# Sequence edits in a minibinder designed against a CIA30 family protein

The target is a CIA30 family protein from Bacteroidota, or possibly one domain of it.

Target sequence: MGDISLENNGGFSSVRYRFEKILINKSTKISVRIKGDGKKYQFRIKSNSGDYYSYISPFSTTGEWQEIEIPLKDMYPSFRGRKLDQPNFSNDAIEEITFLIGNKNKEKFQLLIDKIELK

Starting minibinder: LLYLRFEIFSDDDGRFTVRFEGPRDRNGRRASPVVTRFPDGSAEARFPDGSTLLIESGSAADDDDAQ

In silico complex, binder last:
């Protein structure tokens, strides 16, 4: 059990999880059980943790427990707030996932993440 | 397949907080990560299996979706 706190500078807040590469295919999707606060968050992935851009899927929350599914093939590439003119995710592996929220006005937020699965 | 569970939230002082669970060892106890804090204010938790959790908070100008 760990607990880490940082200063929030009114921009973004993210948690990035890097792990040993996991093989996936064109039909793979992420399934996440979450409880949010009504705010919108982003799920991001990288095939290689050193890539300069991420593949992104935004998702909305309701305030209740919900299970969301994100087909990896639907995730679009982005860098510095700009969608890249490239195909959506089509690589055969991932080694990093990220959850991110924009927090420009320092409003309170809370997102519980109960489990994350690849299906 | 991925069993890392966590909560992200802003506390009453406006700080970004992440609470997380590490993998269980053979005695059923959660492994404690090695935590490193960096000069830019970010922090990394490294678990015994080699995986890492990087926690960041930055200005809108430093993020891909800062609009």
């Amino acid at each position: 059990m760990g607990d880490i706190s940082l200063e929030n500078n009114g921009g973004f807040s993210s948690v990035r999880y890097r792990f040993e590469k996991i093989l996936i295919n064109k039909s793979t999707k992420i399934s996440v059980r979450i409880k949010g606060d009504g705010k919108k968050y982003q799920f991001r992935i990288k095939s290689n943790s050193g890539d300069y851009y991420s593949y992104i899927s935004p998702f909305s929350t309701t305030g209740e427990w919900q299970e969301i599914e994100i087909p990896l093939k639907d995730m679009y590439p982005s860098f510095r707030g700009r969608k890249l003119d490239q195909p959506n995710f089509s690589n055969d592996a991932i080694e990093e996932i990220t959850f991110l929220i924009g927090n420009k006005n320092k409003e309170k937020f809370q997102l519980l993440i109960d489990k994350i699965e690849l299906k | 397949l991925l069993y890392l569970r966590f909560e992200i939230f802003s506390d009453d002082d406006g700080r970004f907080t992440v609470r997380f669970e590490g993998p269980r060892d053979r005695n059923g106890r959660r492994a404690s990560p090695v935590v490193t804090r960096f000069p830019d204010g970010s922090a990394e938790a490294r678990f015994p299996d080699g995986s890492t959790l990087l926690i960041e908070s930055g200005s809108a100008a430093d993020d891909d979706d800062a609009q």

All structures and binding outcomes here are computed predictions, with no experimental measurement behind them.

(1) The binder with E7V+T52W is predicted to bind comparably to the starting design, which remains the template, the best design so far. In the binder's first strand, V7 still rests on target L112 but cannot make the glutamate's hydrogen bond to Q110. In the fifth strand, W52 keeps its backbone bond to target R18 and lays its ring against R16 and R18. The gain and loss may cancel, or both may matter little.

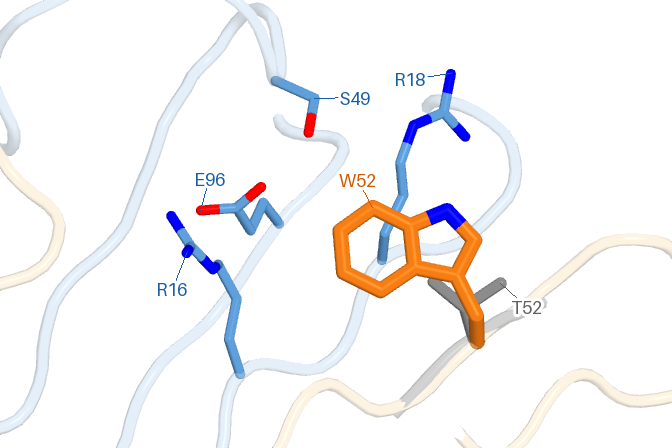
The T52W edit near target R16 and R18, with the old side chain gray, the new one orange and target residues blue. Only one of the repeated predictions is pictured each time, with dashes for its possible hydrogen bonds; the description keeps to bonds found in a majority of the models.

(2) Introducing R5K+F6E leaves predicted binding as it is, and the template stands. K5, in the binder's N-terminal loop, adds a salt bridge to target D114. E6, in the first strand, keeps its backbone bond to target I113 and still touches V15, but loses the phenylalanine's contacts with F99 and I116. A carboxylate is ordinarily a poor match for such nonpolar neighbors, so the salt bridge may be masking a cost.

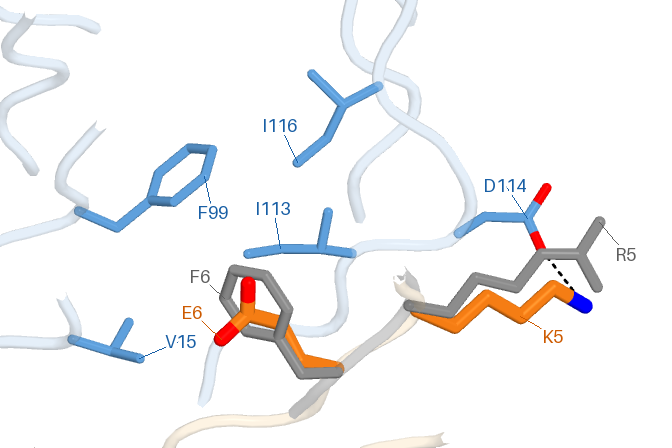
The R5K and F6E edits with target V15, F99, I113, D114 and I116.

(3) For the R15M+E21V mutant, we expect binding on par with the template's, and neither edit is kept. Both lie in the binder's second strand. Methionine gives up the arginine's salt bridge to target E7 and hydrogen bond to the S5 backbone, but lies along S5, L6 and E7, which suggests that a long uncharged side chain can serve here. Binder position 21 only grazes target M1 in either form.

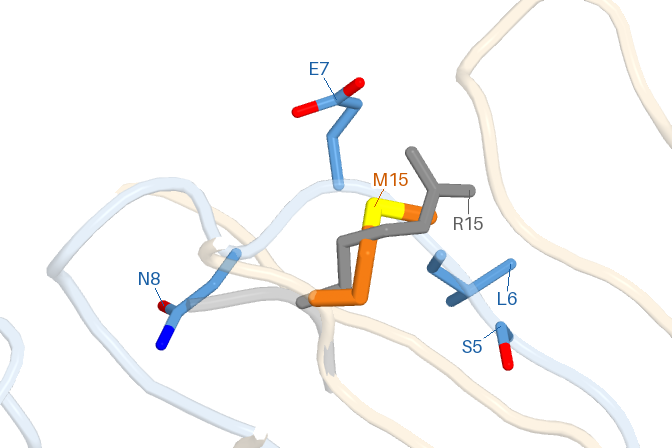
The R15M edit with target S5, L6, E7 and N8.

(4) Following F16V+D63L, the target is predicted to be bound better, and this mutant becomes the template. In the second strand, V16 retains the backbone bond to target L6 and the contacts with S13 and F109, while exchanging S14 for N8. In the C-terminal loop, L63 trades a salt bridge with target R44 for nonpolar contact with F12 and L100. Valine suits a β-strand and leucine covers a hydrophobic patch, so either edit could contribute.

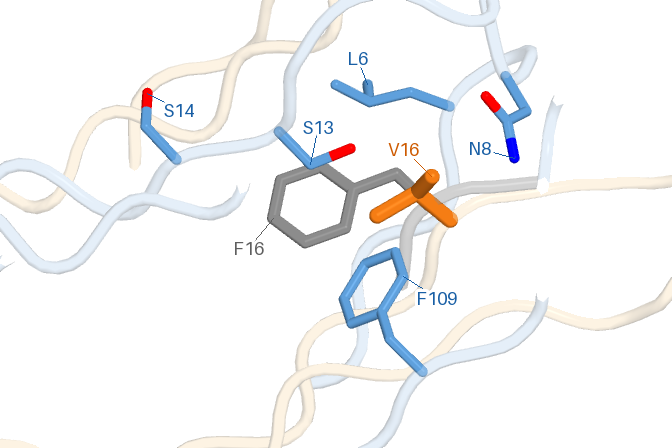
The F16V edit with target L6, N8, S13, S14 and F109.

(5) The binder with L54F+E56Q is a predicted match for the template and is not adopted. Both fifth-strand residues keep their backbone bonds, position 54 to target R16 and position 56 to S14. Their side chains still lie against target R16 and F12, respectively. This stretch probably depends more on main-chain pairing than on these particular side chains.

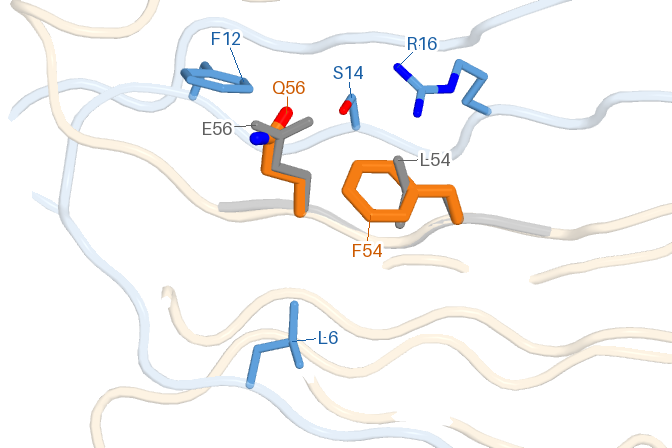
The L54F and E56Q edits with target L6, F12, S14 and R16.

(6) Placing F6L+F9Q in the first strand has no clear effect on predicted binding, so the template is unchanged. Leucine reaches target V15, F99 and I113, as phenylalanine does in this template. Q9 stays against target Q110 and adds a hydrogen bond to it, while binder E7 loses its own. Neither aromatic ring appears indispensable in this setting.

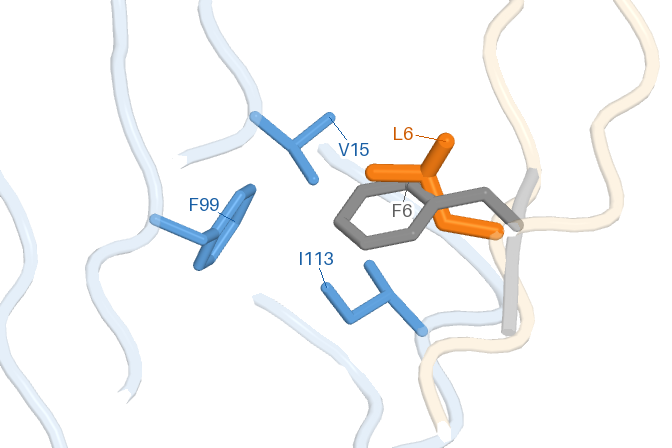
The F6L edit with target V15, F99 and I113.

(7) For F9W+V16F, we expect weaker binding than the template's, and the mutant is dropped. W9 lies on target Q110 and finds no new partner for its larger ring. Restoring F16 brings back contact with target S14 at the expense of N8. Since L63 is still present, the decline is consistent with valine being preferable at binder position 16, although the tryptophan could also be responsible.

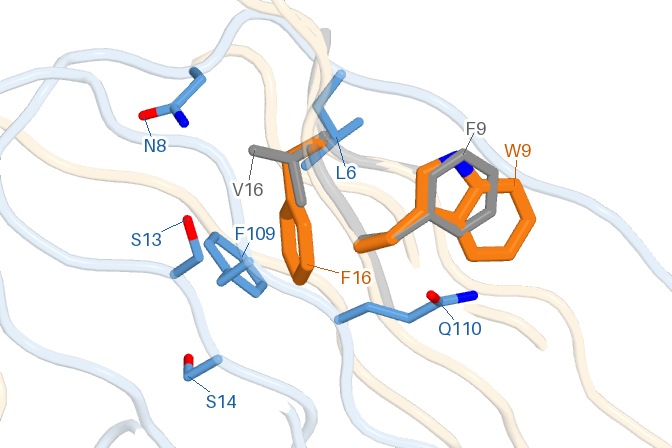
The F9W and V16F edits with target N8, S13, S14, F109 and Q110.

(8) With S10P+G58A, the target is predicted to be bound far worse, and both edits are rejected. Proline, in the first strand, touches target K108 and F109 but lacks the amide hydrogen and hydroxyl of serine, and the hydrogen bonds to the F109 backbone disappear. In the fifth strand, A58 touches target F12 but loses the glycine's backbone bonds to G11 and F12, perhaps because its methyl group prevents close approach. Broken main-chain pairing at both sites is the likely cause.

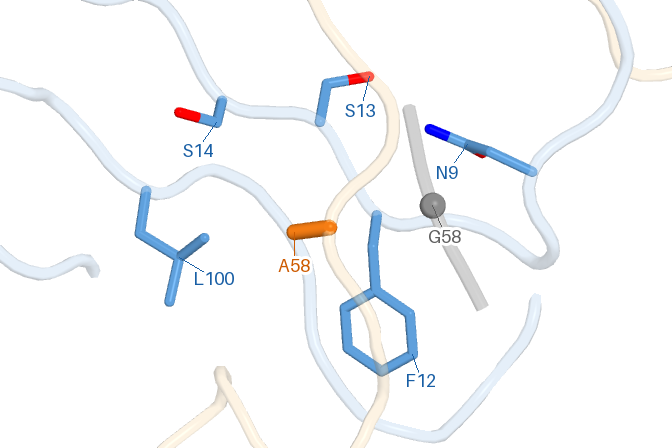
The G58A edit with target N9, F12, S13, S14 and L100.

(9) The binder with E7N+S10K is comparable to the template in predicted binding and does not replace it. N7 preserves the hydrogen bond to target Q110 and the contact with L112. Unlike proline, K10 maintains backbone pairing with target F109, and it also reaches N8 and the backbone of K104 and N105. These extra hydrogen bonds bring no net gain, possibly because fixing a flexible lysine and stripping its water are costly.

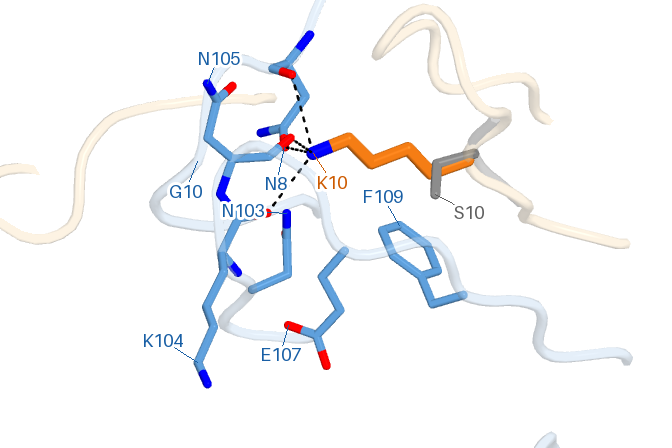
The S10K edit with target N8, K104, N105 and F109.

(10) The pair R5V+F47I greatly weakens predicted binding and is discarded. In this template, binder R5 forms a salt bridge with target D114 and a hydrogen bond to its backbone, whereas the short, neutral valine scarcely reaches it. With lysine tolerated earlier, this suggests a preference for a long cationic side chain. F47, in the fourth strand, only brushes target Y17 and isoleucine makes no stable contact, but an effect on the binder's own fold cannot be excluded.

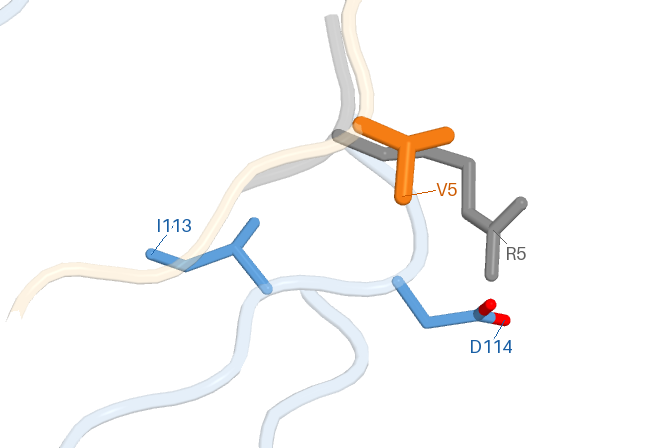
The R5V edit with target I113 and D114.

(11) For the L4G+S51R mutant, we expect stronger binding than the template's, and it is carried forward as the new template. Glycine removes the N-terminal loop's L4 contact with target Y17. Binder L2 now meets Y17 through both its side chain and a backbone hydrogen bond, and also reaches I97. In the fifth strand, R51 hydrogen-bonds to target Y17 and lies against Y17 and F19, as serine did. The glycine plausibly frees the loop to seat L2 better, though its effect is not separated from the arginine's.

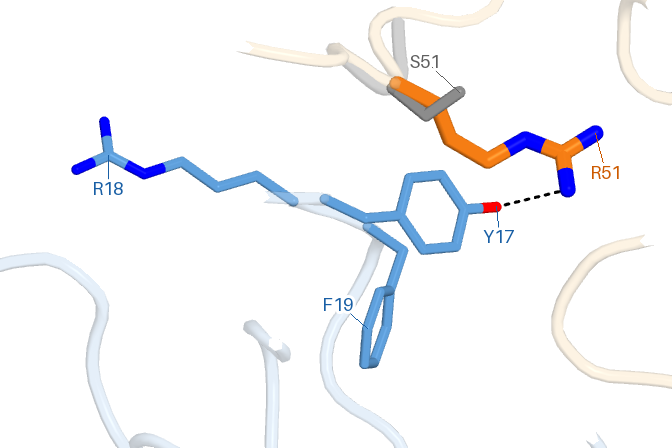
The S51R edit with target Y17, R18 and F19.

(12) Following Y3D+I55A, the target is predicted to be bound worse, so the template is retained. Binder Y3 lies on target Y17 and pairs with the I116 backbone, whereas aspartate holds no lasting contact. The loop also shifts, with binder L1 taking over target F19 and I97 from L2. In the fifth strand, A55 still touches target L6 but no longer reaches I4. Both edits withdraw nonpolar surface, which may account for the decline.

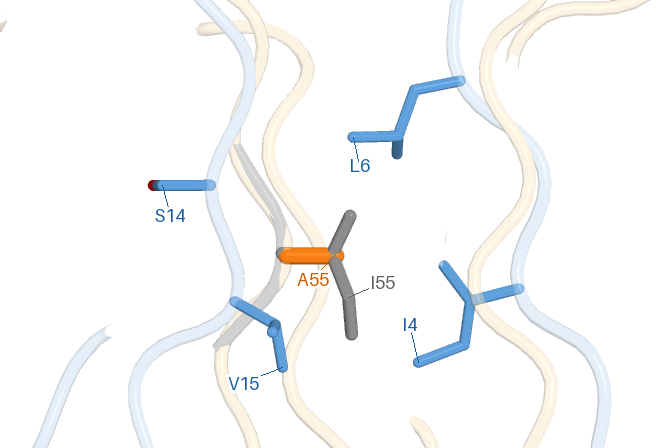
The I55A edit with target I4, L6, S14 and V15.

(13) The binder with F6L+I8M is a weaker predicted binder than the template and is set aside. L6 keeps target V15 and I113 but here misses F99 and I116. M8 preserves the isoleucine's contacts with target S13, S14 and F109 and its backbone bond to L111, and adds V15. Binder L2 again loses target F19 and I97. The earlier tolerance of F6L casts suspicion on the methionine, although the template has since changed.

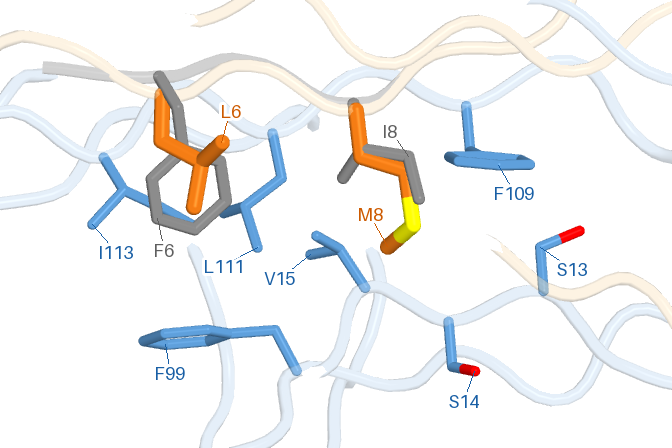
The F6L and I8M edits with target S13, S14, V15, F99, F109, L111 and I113.

(14) Combining I8M+I55A sharply weakens predicted binding, and the template stays. The immediate contacts do not explain this, since M8 still meets target S13, S14 and F109, and A55 meets I4 and L6. Farther away, binder L2 loses its hold on target F19 and I97. Each edit has now appeared in two poorer mutants, suggesting that the β-branched isoleucines support the binder's strands or fill the interface more snugly.

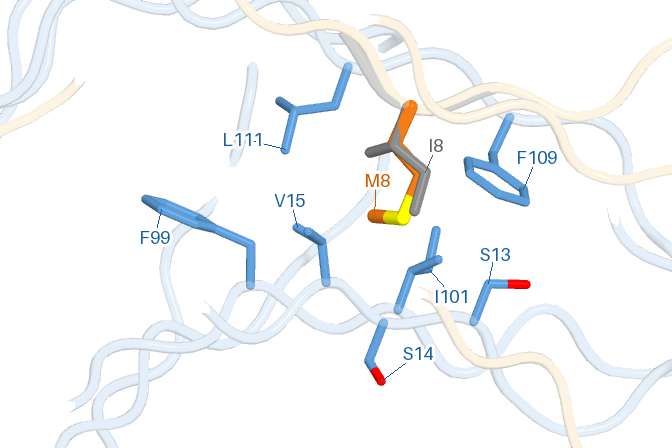
The I8M edit with target S13, S14, V15, F109 and L111.

(15) For L2F+L54E, we expect binding to fall below the template's, and neither edit is retained. F2 touches target Y17 and I116 but not F19 or I97, and binder Y3 and R5 lose their backbone bonds to the target. E54 gains salt bridges to target R16 and R18, yet the pair still fares worse. A plausible reading is that the rigid ring fits the leucine's site poorly and displaces the loop.

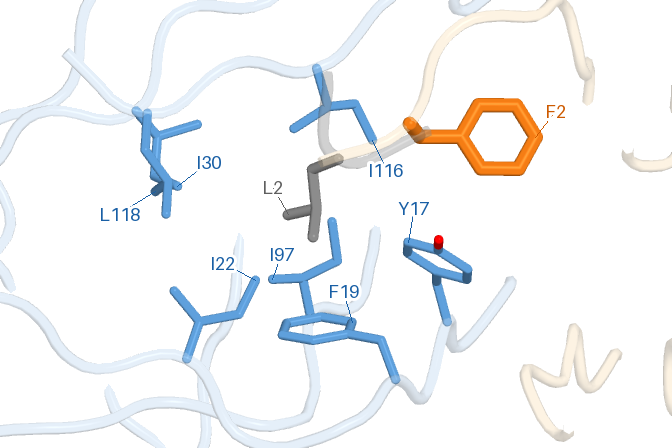
The L2F edit with target Y17, F19, I97 and I116.

(16) After G14I+L53F, the target is predicted to be bound less well, leaving the template in place. I14, in the second strand, keeps the backbone bond to target N8, and F53, in the fifth, still covers V15 and Y17. The losses occur elsewhere: binder D12 gives up its salt bridge to target K108, and binder R5 loses backbone pairing with D114 and approaches the like charge of target R33. The added bulk may distort the fit indirectly.

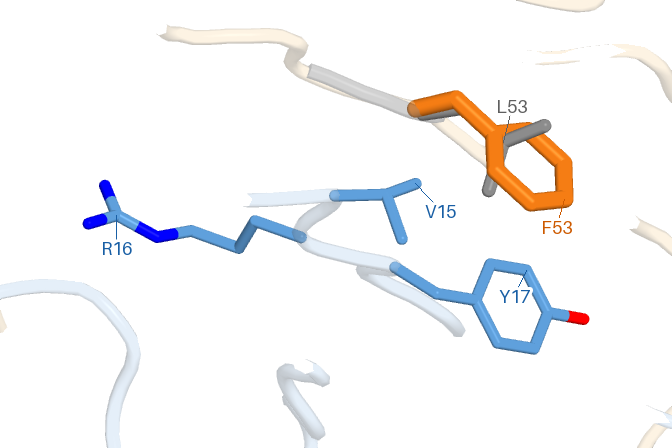
The L53F edit with target V15, R16 and Y17.

(17) The binder with L2Q+R19I is predicted to bind more weakly than the template and is not kept. The polar glutamine leaves the hydrophobic site around target Y17, F19 and I97, only skimming K115 and I116, and binder Y3 and R5 again lose backbone bonds. In the second strand, I19 exchanges a salt bridge with target D3 for contact with M1. Either loss of complementarity could explain the result.

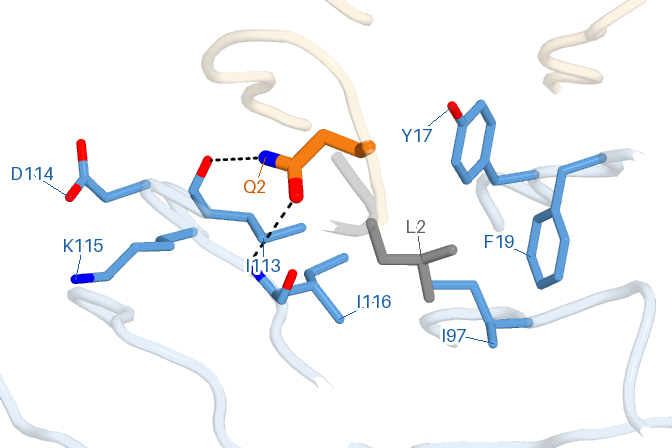
The L2Q edit with target Y17, F19, I97, K115 and I116.

(18) Introducing L2M+A60S lowers predicted binding, so the template holds. Although nonpolar, M2 contacts target Y17, I113 and I116 without reaching F19 or I97, and its backbone bonds are lost. Binder L1 pairs with target I116 instead. Position 60, in the C-terminal loop, is only marginally in contact near target G11 in either form. Together with the phenylalanine and glutamine mutants, this suggests that leucine's shape matters as well as its hydrophobicity.

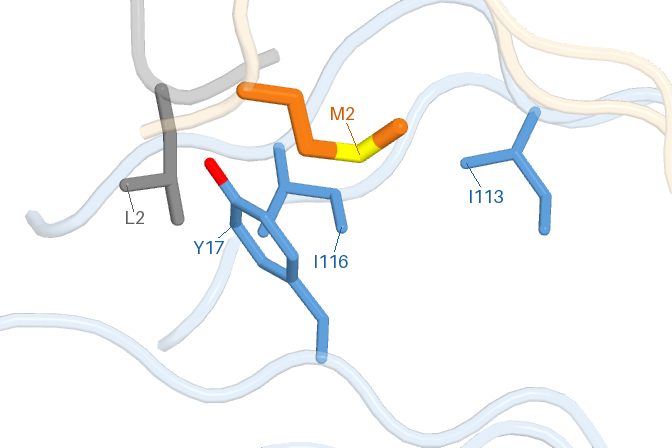
The L2M edit with target Y17, I113 and I116, with the old binder laid onto the new pose.

(19) For the F6Y+S59H mutant, we expect weaker binding than the template's, and it is rejected. Y6 reproduces the phenylalanine's contacts with target V15, F99, I113 and I116, while loop position 59 remains at the fringe near target G11 and F12. The contacts offer no clear explanation. Burying a hydroxyl could be costly, but glutamate was tolerated here in an earlier template, and the histidine may equally be involved.

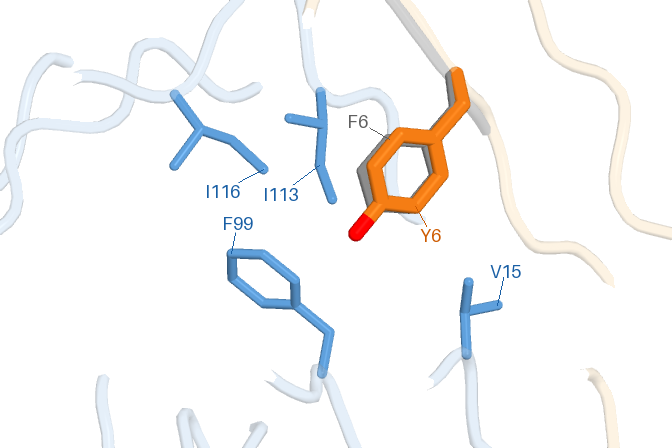
The F6Y edit with target V15, F99, I113 and I116.

The best design overall is the mutant from paragraph 11, which carries L4G+F16V+S51R+D63L. It is predicted to bind far better than the starting design, and its interface is modelled with confidence.

Final minibinder: LLYGRFEIFSDDDGRVTVRFEGPRDRNGRRASPVVTRFPDGSAEARFPDGRTLLIESGSAADLDDAQ

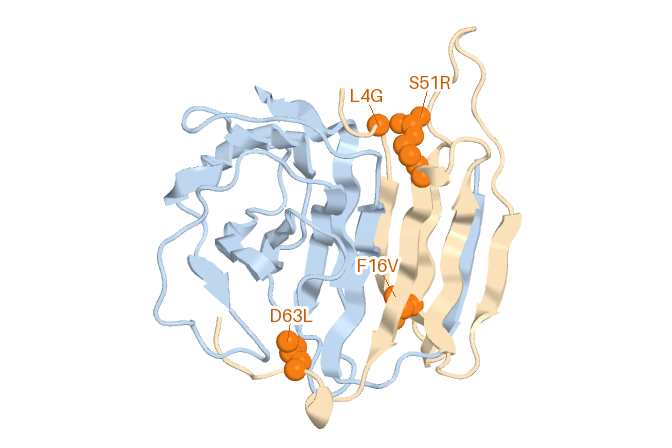
The whole final complex, with the target pale blue, the binder pale orange and the side chains that differ from the start as orange spheres.

The predictions favor a binder that pairs its backbone with several target strands. Binder positions 6, 8 and 10 pair with target I113, L111 and F109, positions 14 to 20 run along target N8 to G2, and positions 52 to 58 along target R18 to G11. Proline at 10 and alanine in place of G58 are best avoided, since together they break this pairing.

Among nonpolar side chains, the predictions favor binder L2 against target Y17, F19, I97 and I116, supported by Y3 and accompanied by G4 and R51. They also favor isoleucine at 8 and 55, the compact V16 near target F109, and L63 on target F12. Phenylalanine at 6 covers target V15, F99 and I113, though some replacements are tolerated. Among charges, a long cation at binder position 5 suits target D114, and the best design retains the bridges from binder D12 to target K108 and binder R19 to target D3.

Binder positions 7, 15, 21, 52 and 56 appear more permissive, and extra salt bridges or hydrogen bonds do not by themselves assure better predicted binding. The predictions discourage replacing L2, placing aspartate at 3, exchanging either isoleucine, and enlarging G14 and L53 together. Because every mutant carries two edits, these preferences for individual positions remain inferences.